# Fitting a nanobody to a CHC2-type zinc finger protein

How does a binder grip a surface where aromatic and aliphatic side chains sit among asparagines and charges of both signs? Burying the nonpolar groups pays, but any polar group buried with them needs a partner to replace the water it loses. That is the problem posed by this site on a zinc finger CHC2-type domain-containing protein from Planctomycetia.

Target sequence: MIDPDRLRRVRNELPMAVLIAALGRDGPPSKIRDGRFIFLCPHCGEMDAAVNPRNNLGHCFACAKNLNTIDLVMRLGYDFVTAVAVLEGLLERHCSRRPKGGTTLPAR

Starting nanobody (VHH) sequence: EVQLVESGGGLVQPGRSLTLSCAASGFTFSITAMGWYRQAPGKQRELVAAILGDIERYADSVKGRFTISRDNAKNSIYLQMNSLRPEDTALYYCAAALEVDGPNSQYWGQGTQVTVSS

Structure prediction before any mutation:
Amino acid sequence: MIDPDRLRRVRNELPMAVLIAALGRDGPPSKIRDGRFIFLCPHCGEMDAAVNPRNNLGHCFACAKNLNTIDLVMRLGYDFVTAVAVLEGLLERHCSRRPKGGTTLPAR
Amino acid sequence: EVQLVESGGGLVQPGRSLTLSCAASGFTFSITAMGWYRQAPGKQRELVAAILGDIERYADSVKGRFTISRDNAKNSIYLQMNSLRPEDTALYYCAAALEVDGPNSQYWGQGTQVTVSS
Repeated sequence: MIDPDRLRRVRNELPMAVLIAALGRDGPPSKIRDGRFIFLCPHCGEMDAAVNPRNNLGHCFACAKNLNTIDLVMRLGYDFVTAVAVLEGLLERHCSRRPKGGTTLPAR
Repeated sequence: EVQLVESGGGLVQPGRSLTLSCAASGFTFSITAMGWYRQAPGKQRELVAAILGDIERYADSVKGRFTISRDNAKNSIYLQMNSLRPEDTALYYCAAALEVDGPNSQYWGQGTQVTVSS
């Protein structure tokens, strides 16, 4: 069982948009539409998912599903433990590049 | 307990306007994606408009005629429906996307009927 604090951190402290950018070709296609970051929904396949920065969830307007960072990485074919490890590596790199100053409401 | 209470439906003539309201409680309103859906008899329920933060999305059939809005102080979303047409006749539902990676669960209100009769 992975430590709950590790899960909380990877769900909430690694911004979804940063994760998707870091995944590059291995992640969902993404673009800027009307000045907003959107990405291909891994669930329904529509280019209609946006990031909610207040809770760090992806939300697809086409199918109405929410997903967190772990969900996204697991959809690439990783098991849960590996997905958390991948996210921790990306979180460590993200934190070393920028100070933490924003307010983010926790994801579930 | 999560509650979504729609109001403002009714019978209106084509070309007229109507405003729907949905009062929400039992969850953190300001961060939740919410929307309006409608279902006409014999048809599948369809998205009308959705709002997440300042992002608004509309079905093509209502763009330019309908406007979704949110009032965080009142924990409410609204649907302003202008230039109503008979094909807008439907039961309109308020919905909140509360689940993360769950089954296709939105939390739904009971619906409010809009009838556009010529």

All structures and binding changes here are computational predictions, not experimental observations. Residues are numbered sequentially along each chain, without an antibody scheme. Each round makes replacements in the incumbent, the best binder so far, and is judged against it.

## Round 1: L52->F

Is L52->F predicted to be deleterious to binding of the target? No, it is neutral, and the starting design remains the incumbent.

In CDR2, L52 rests against target N52, H59 and F61. The larger phenylalanine also reaches target V51, L57 and G58. Meanwhile, binder I31 loses target N52 and R54, and binder V100 loses target L67, so gains and losses may cancel.

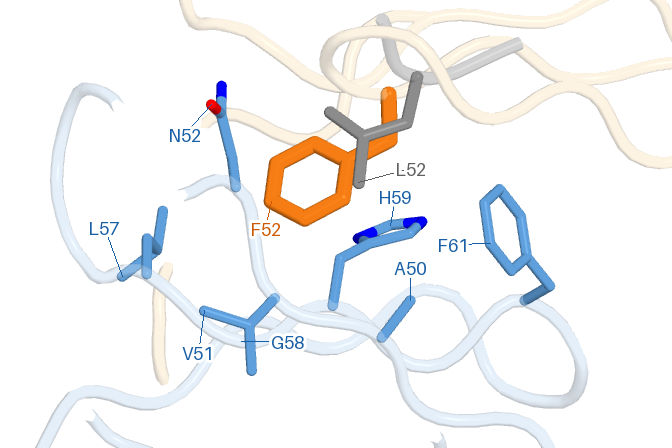
L52->F beside target N52, H59 and F61, with the old side chain gray, the new one orange and target residues blue. Dashes in these pictures mark polar contacts in a single prediction; only those that persist from model to model count as bonds in the text.

## Round 2: R57->A

Is the R57->A variant predicted to bind the target more strongly? No, it appears to bind far more weakly, and R57 stays.

This CDR2 arginine lies near the like-charged target R33, but it forms a salt bridge with target D48 and leans on target F61. With alanine, the binder cannot be placed reliably. The bridge and packing are probably worth much more than relief from the repulsion.

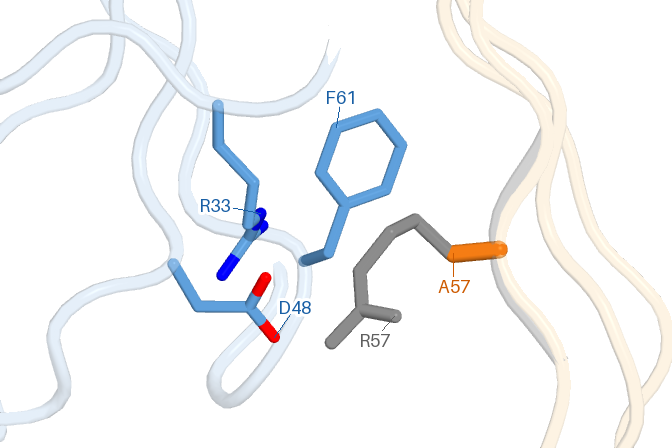
R57->A laid onto the incumbent's pose, with target R33, D48 and F61.

## Round 3: A97->W

Say whether A97->W raises predicted binding. It doesn't; it lowers it sharply and is discarded.

A97, in CDR3, makes a backbone hydrogen bond to target N66. The tryptophan variant has no dependable pose, so its contacts are unknown. The bulky ring may disturb the way this loop approaches the target.

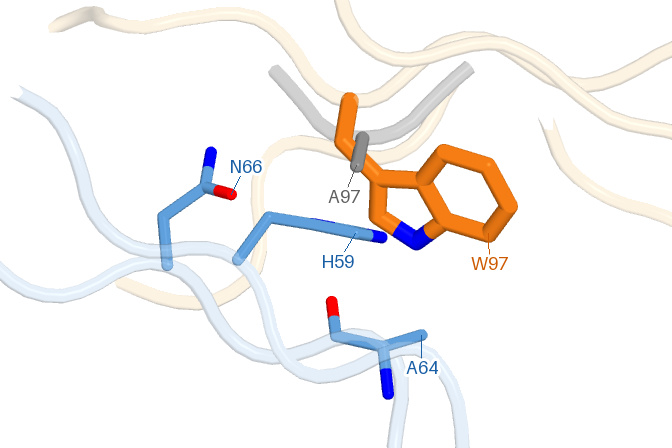
A97->W with target H59, A64 and N66.

## Round 4: D101->K

Does D101->K reduce the binder's computed affinity for the target? Yes, affinity seems to decrease, so D101 is kept.

In CDR3, D101 sits close to target D71, another negative charge. Lysine could in principle turn that repulsion into attraction, but it makes no lasting target contact. An extra positive charge may be unwelcome at a site with several basic residues.

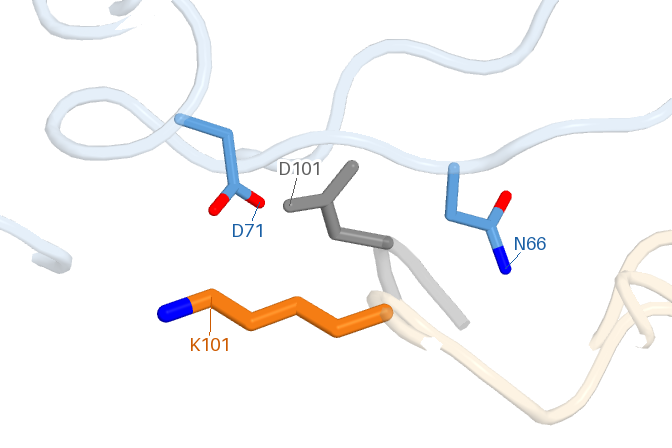
D101->K with target N66 and D71.

## Round 5: A97->N

Might the A97->N variant be expected to bind the target more poorly? Yes, much poorer binding is expected, and alanine stays.

Where A97 offers a backbone hydrogen bond to target N66, the variant yields no trustworthy arrangement. Asparagine is much smaller than tryptophan, so great bulk cannot be the whole explanation. CDR3, as it sits in this incumbent, seems sensitive to change here.

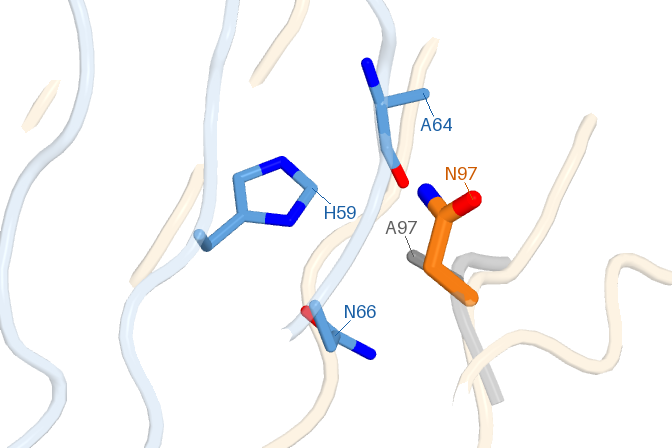
A97->N with target H59, A64 and N66.

## Round 6: Q106->E

Is Q106->E deleterious to modelled binding? No; it is advantageous, and the variant becomes the incumbent.

Q106, in CDR3, lies against target A64. Glutamate keeps that contact and adds packing and a salt bridge with target K65. The two side chains are nearly the same shape, so charge is the likely cause. Elsewhere, binder D101 pairs with target R11, and binder S105 touches target N66 and hydrogen-bonds to its backbone, while binder V100 loses target L67.

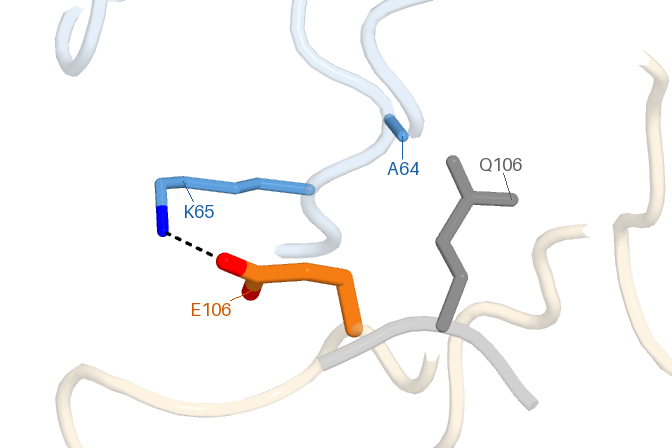
Q106->E with target A64 and K65.

## Round 7: A97->E

Is the A97->E variant predicted to bind more strongly? No, it appears to bind much more weakly and is set aside.

Again, a complex with a backbone hydrogen bond from A97 to target N66 gives way to one too uncertain to interpret. A negative charge evidently does not help just anywhere in CDR3. In its present arrangement, the loop may have trouble housing a longer side chain here.

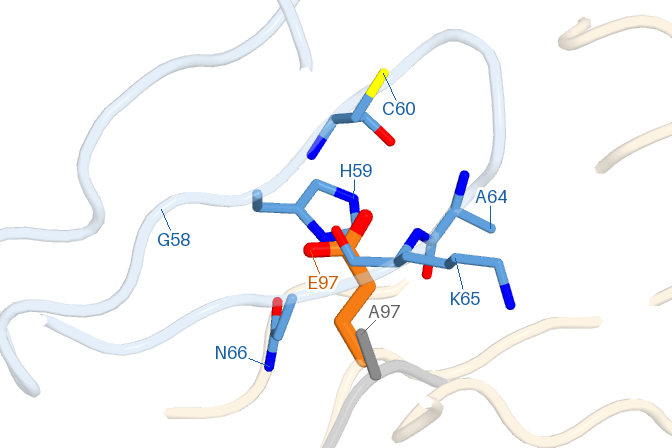
A97->E laid onto the incumbent's pose, near target H59, A64, K65 and N66.

## Round 8: E106->M

Say whether E106->M raises computed binding. It doesn't; it lowers it greatly, and E106 is retained.

Methionine still touches target A64 but gives up glutamate's packing and salt bridge with target K65. Binder S105 also lets go of target N66, and a bridge gained between binder D54 and target R36 does not compensate. This supports the inference that position 106 benefits from a negative charge.

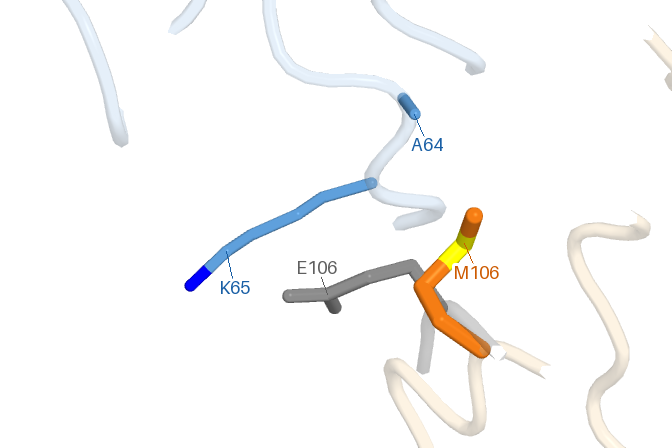
E106->M with target A64 and K65.

## Round 9: F29->S

Does F29->S reduce the binder's predicted affinity? No, affinity seems to increase, and this variant takes over as incumbent.

Neither residue at this CDR1 position keeps a contact with the target, so the effect is presumably indirect: removing a large ring may let the loop settle differently. Binder T32 gains hydrogen bonds to target N52 and N55, and binder R57 now rests against target R33. In exchange, binder I31 loses target N52 and R54, and binder A97 loses its backbone bond to target N66.

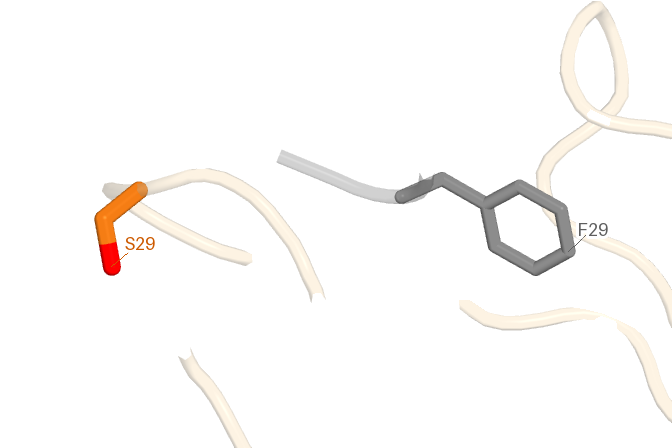
F29->S, with the old binder laid onto the new pose and no target residue near enough to draw.

## Round 10: R57->K and E99->I

Might the variant with R57->K and E99->I be expected to bind more poorly? Yes, far poorer binding is expected, and neither replacement is kept.

In CDR2, lysine preserves the bridge to target D48 and the contact with target F61, but no longer packs against target R33, whose charge remains close. In CDR3, E99 touches and hydrogen-bonds to target N55, whereas isoleucine only grazes target L57 and N66. Binder T32 trades its bonds to target N52 and N55 for one to N66, and CDR3 gains backbone bonds to target K65 and D71. Lost polar contacts may matter, but the two replacements cannot be judged separately.

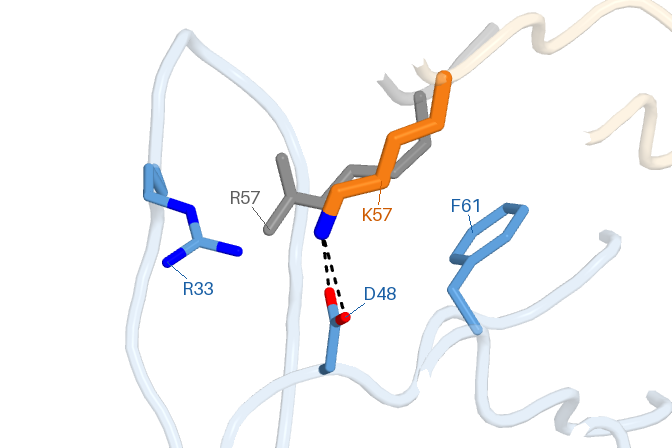
R57->K with target R33, D48 and F61.

## Round 11: L98->G

Is L98->G predicted to be deleterious to binding? Yes, it is deleterious, so leucine stays.

This CDR3 position makes a backbone hydrogen bond to target N66 with either residue. The losses lie elsewhere: binder T32 no longer bonds to target N52 and N55, and binder D101 loses a salt bridge with target R108. Glycine's flexibility may loosen a loop that helps position its neighbors.

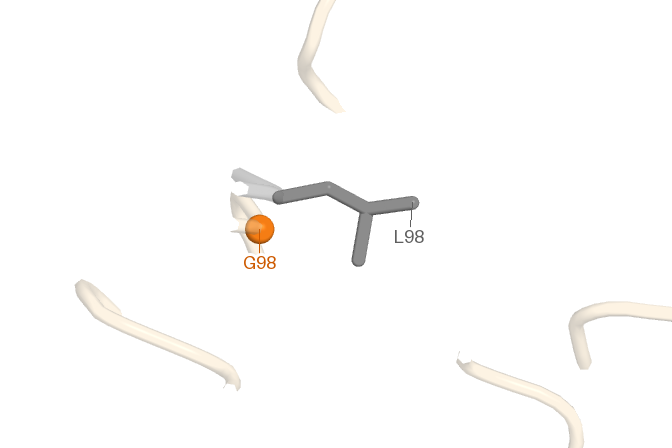
L98->G, with no target residue near enough to draw.

## Round 12: L52->F and P103->V

Is the variant with L52->F and P103->V predicted to bind more strongly? Yes, it appears to, and both replacements enter the incumbent.

In CDR2, L52 contacts target A50, N52, H59 and F61. Phenylalanine leaves the first of these but spreads onto target V51, L57 and G58. Position 103, in CDR3, has no persistent target contact as proline or valine. Binder T32 and E99 gain contact with target L57, T32 shifts its hydrogen bonding from target N52 and N55 to N66, and binder L98 loses its backbone bond to that residue.

L52->F alone is neutral in round 1, so the ring cannot simply take the credit. The gain may come from valine reshaping CDR3, from the pair together, or from the changed background.

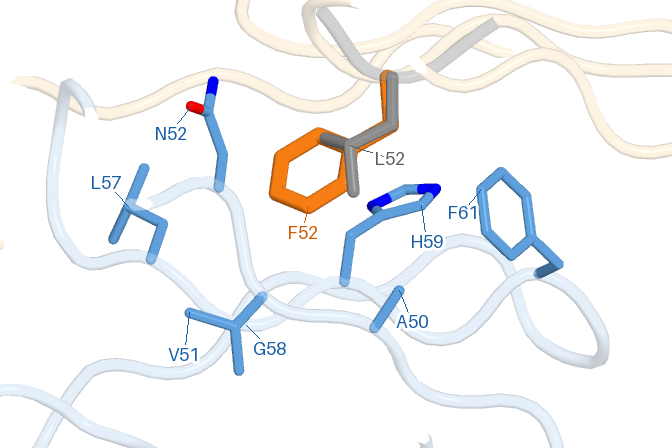
L52->F with target A50, V51, N52, L57, G58, H59 and F61.

## Round 13: A33->T

Say whether A33->T raises modelled binding. It doesn't; it lowers it, and A33 remains.

This CDR1 alanine sits against target H59. Threonine keeps the contact and adds a hydrogen bond to the histidine, while binder N104 loses one to target N66. The new bond may not repay the cost of burying a hydroxyl group and fitting a branched side chain.

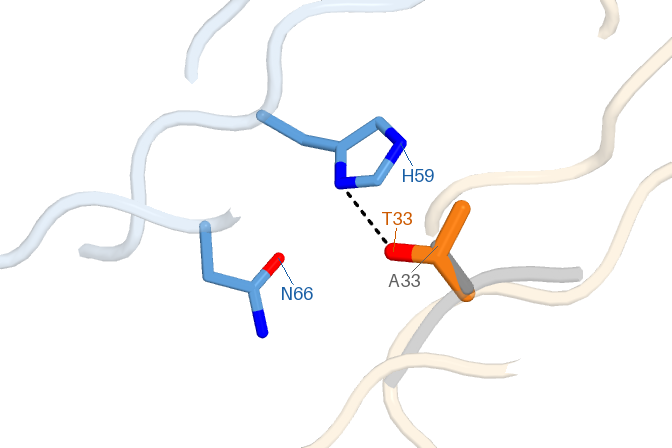
A33->T with target H59 and N66.

## Round 14: I55->L

Does I55->L reduce the binder's computed affinity? No, affinity seems steady, and the incumbent is unchanged.

In CDR2, I55 touches target R36 and F61, while leucine touches only R36. The lost contact appears to cost little, perhaps because other binder residues also cover target F61.

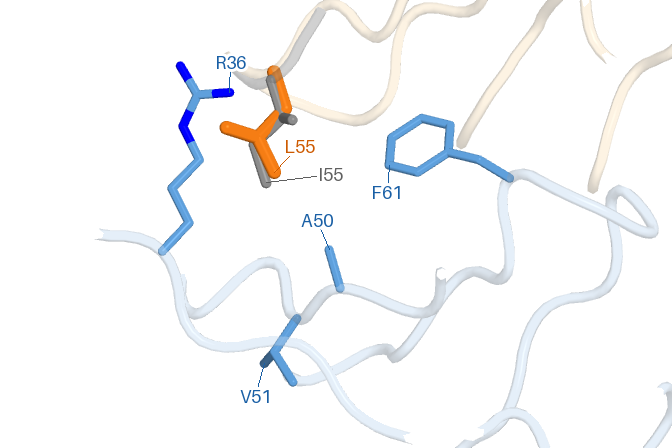
I55->L with target R36, A50, V51 and F61.

## Round 15: A97->N

Might A97->N, made in the current incumbent, be expected to weaken binding? No; binding should be similar, and the replacement is not carried forward.

By now, A97 only brushes target H59, A64 and N66. Asparagine hydrogen-bonds to the backbone of target A64 and rests against target N66, while binder E99 loses target L57. The same replacement fares very badly in round 5, so the intervening changes may have reseated CDR3 enough to admit it.

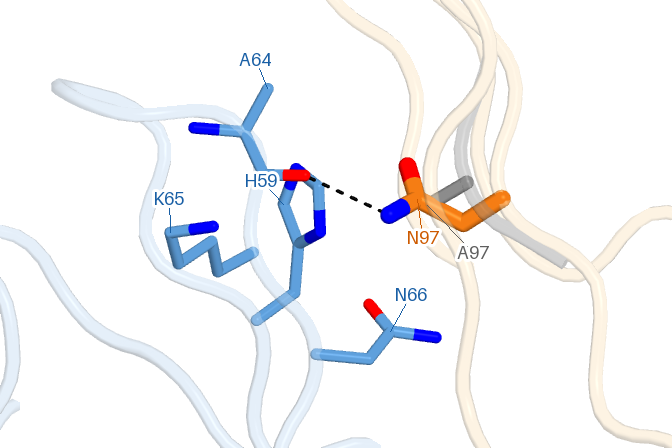
A97->N with target H59, A64, K65 and N66.

## Round 16: A50->L

Is A50->L deleterious to predicted binding? Yes, severely so, and alanine is kept.

Both residues at this CDR2 position lie against target F61, and the contacts do not explain the drop. One possibility is that leucine crowds a ring that already fits closely against alanine's methyl group.

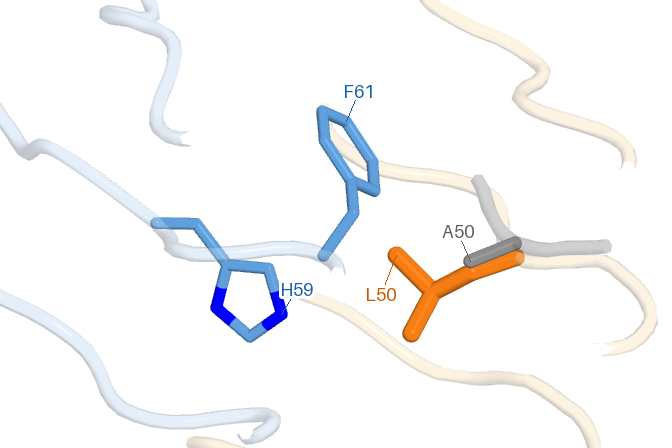
A50->L with target H59 and F61.

## Round 17: G53->A

Is the G53->A variant predicted to bind more strongly? No, it appears comparable, and the incumbent stands.

In CDR2, G53 scarcely reaches target N52, whereas alanine's methyl group settles against it. Binder D54 gains a salt bridge with target R36, and binder L98 a backbone bond to target N66. Binder F52 picks up target A50 but loses target L57 and G58, so the changes plausibly balance.

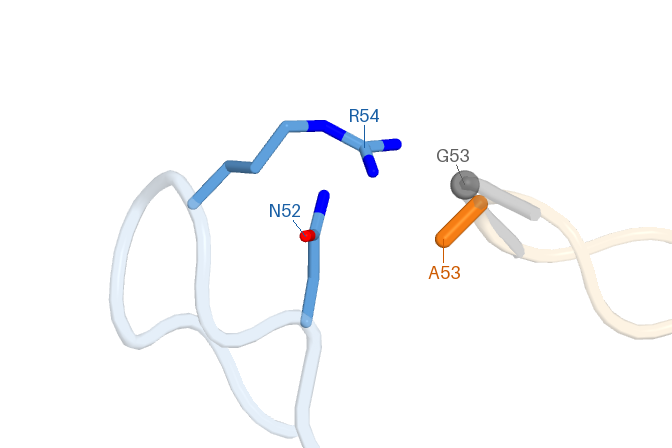
G53->A with target N52 and R54.

## What this target wants from a binder

The best design is the incumbent from round 12, carrying F29->S, L52->F, P103->V and Q106->E. It is predicted to bind far better than the start, and its interface is modelled with confidence.

Final sequence: EVQLVESGGGLVQPGRSLTLSCAASGFTSSITAMGWYRQAPGKQRELVAAIFGDIERYADSVKGRFTISRDNAKNSIYLQMNSLRPEDTALYYCAAALEVDGVNSEYWGQGTQVTVSS

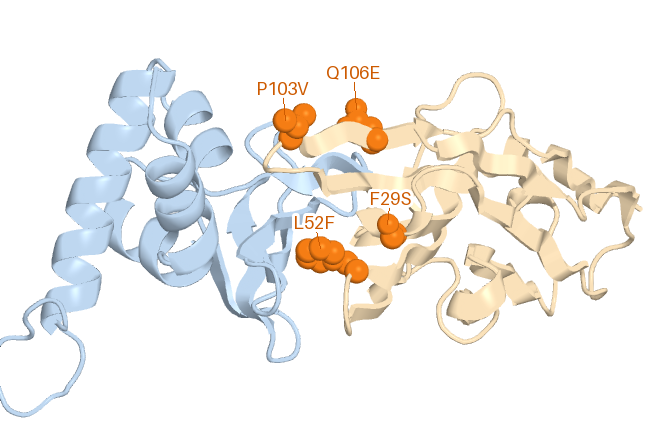
The whole final complex, with the target pale blue, the binder pale orange and side chains that differ from the start as orange spheres.

The predictions favor a close, largely nonpolar fit around target H59 and F61. Small alanines suit binder positions 33 and 50, and either isoleucine or leucine serves at 55. Binder F52 spans the neighboring target strands, though it accompanies a gain only alongside V103. From the binder's framework, Y37 hydrogen-bonds to the backbone of target F61 and joins W108 against target A64.

Around this patch, they favor two salt bridges: binder R57 with target D48, and binder E106 with target K65. Polar binder residues T32 and N104 supply hydrogen bonds to target N66. Serine is preferred to phenylalanine at binder position 29, and leucine to glycine at 98, probably through loop shape.

They disfavor removing either bridge, enlarging A33 to threonine or A50 to leucine, and turning D101 into lysine. Alanine is the safest choice at binder position 97, where asparagine is tolerated only in the later background. Added contacts alone do not ensure better predicted binding, so each replacement needs judging in the design that will carry it.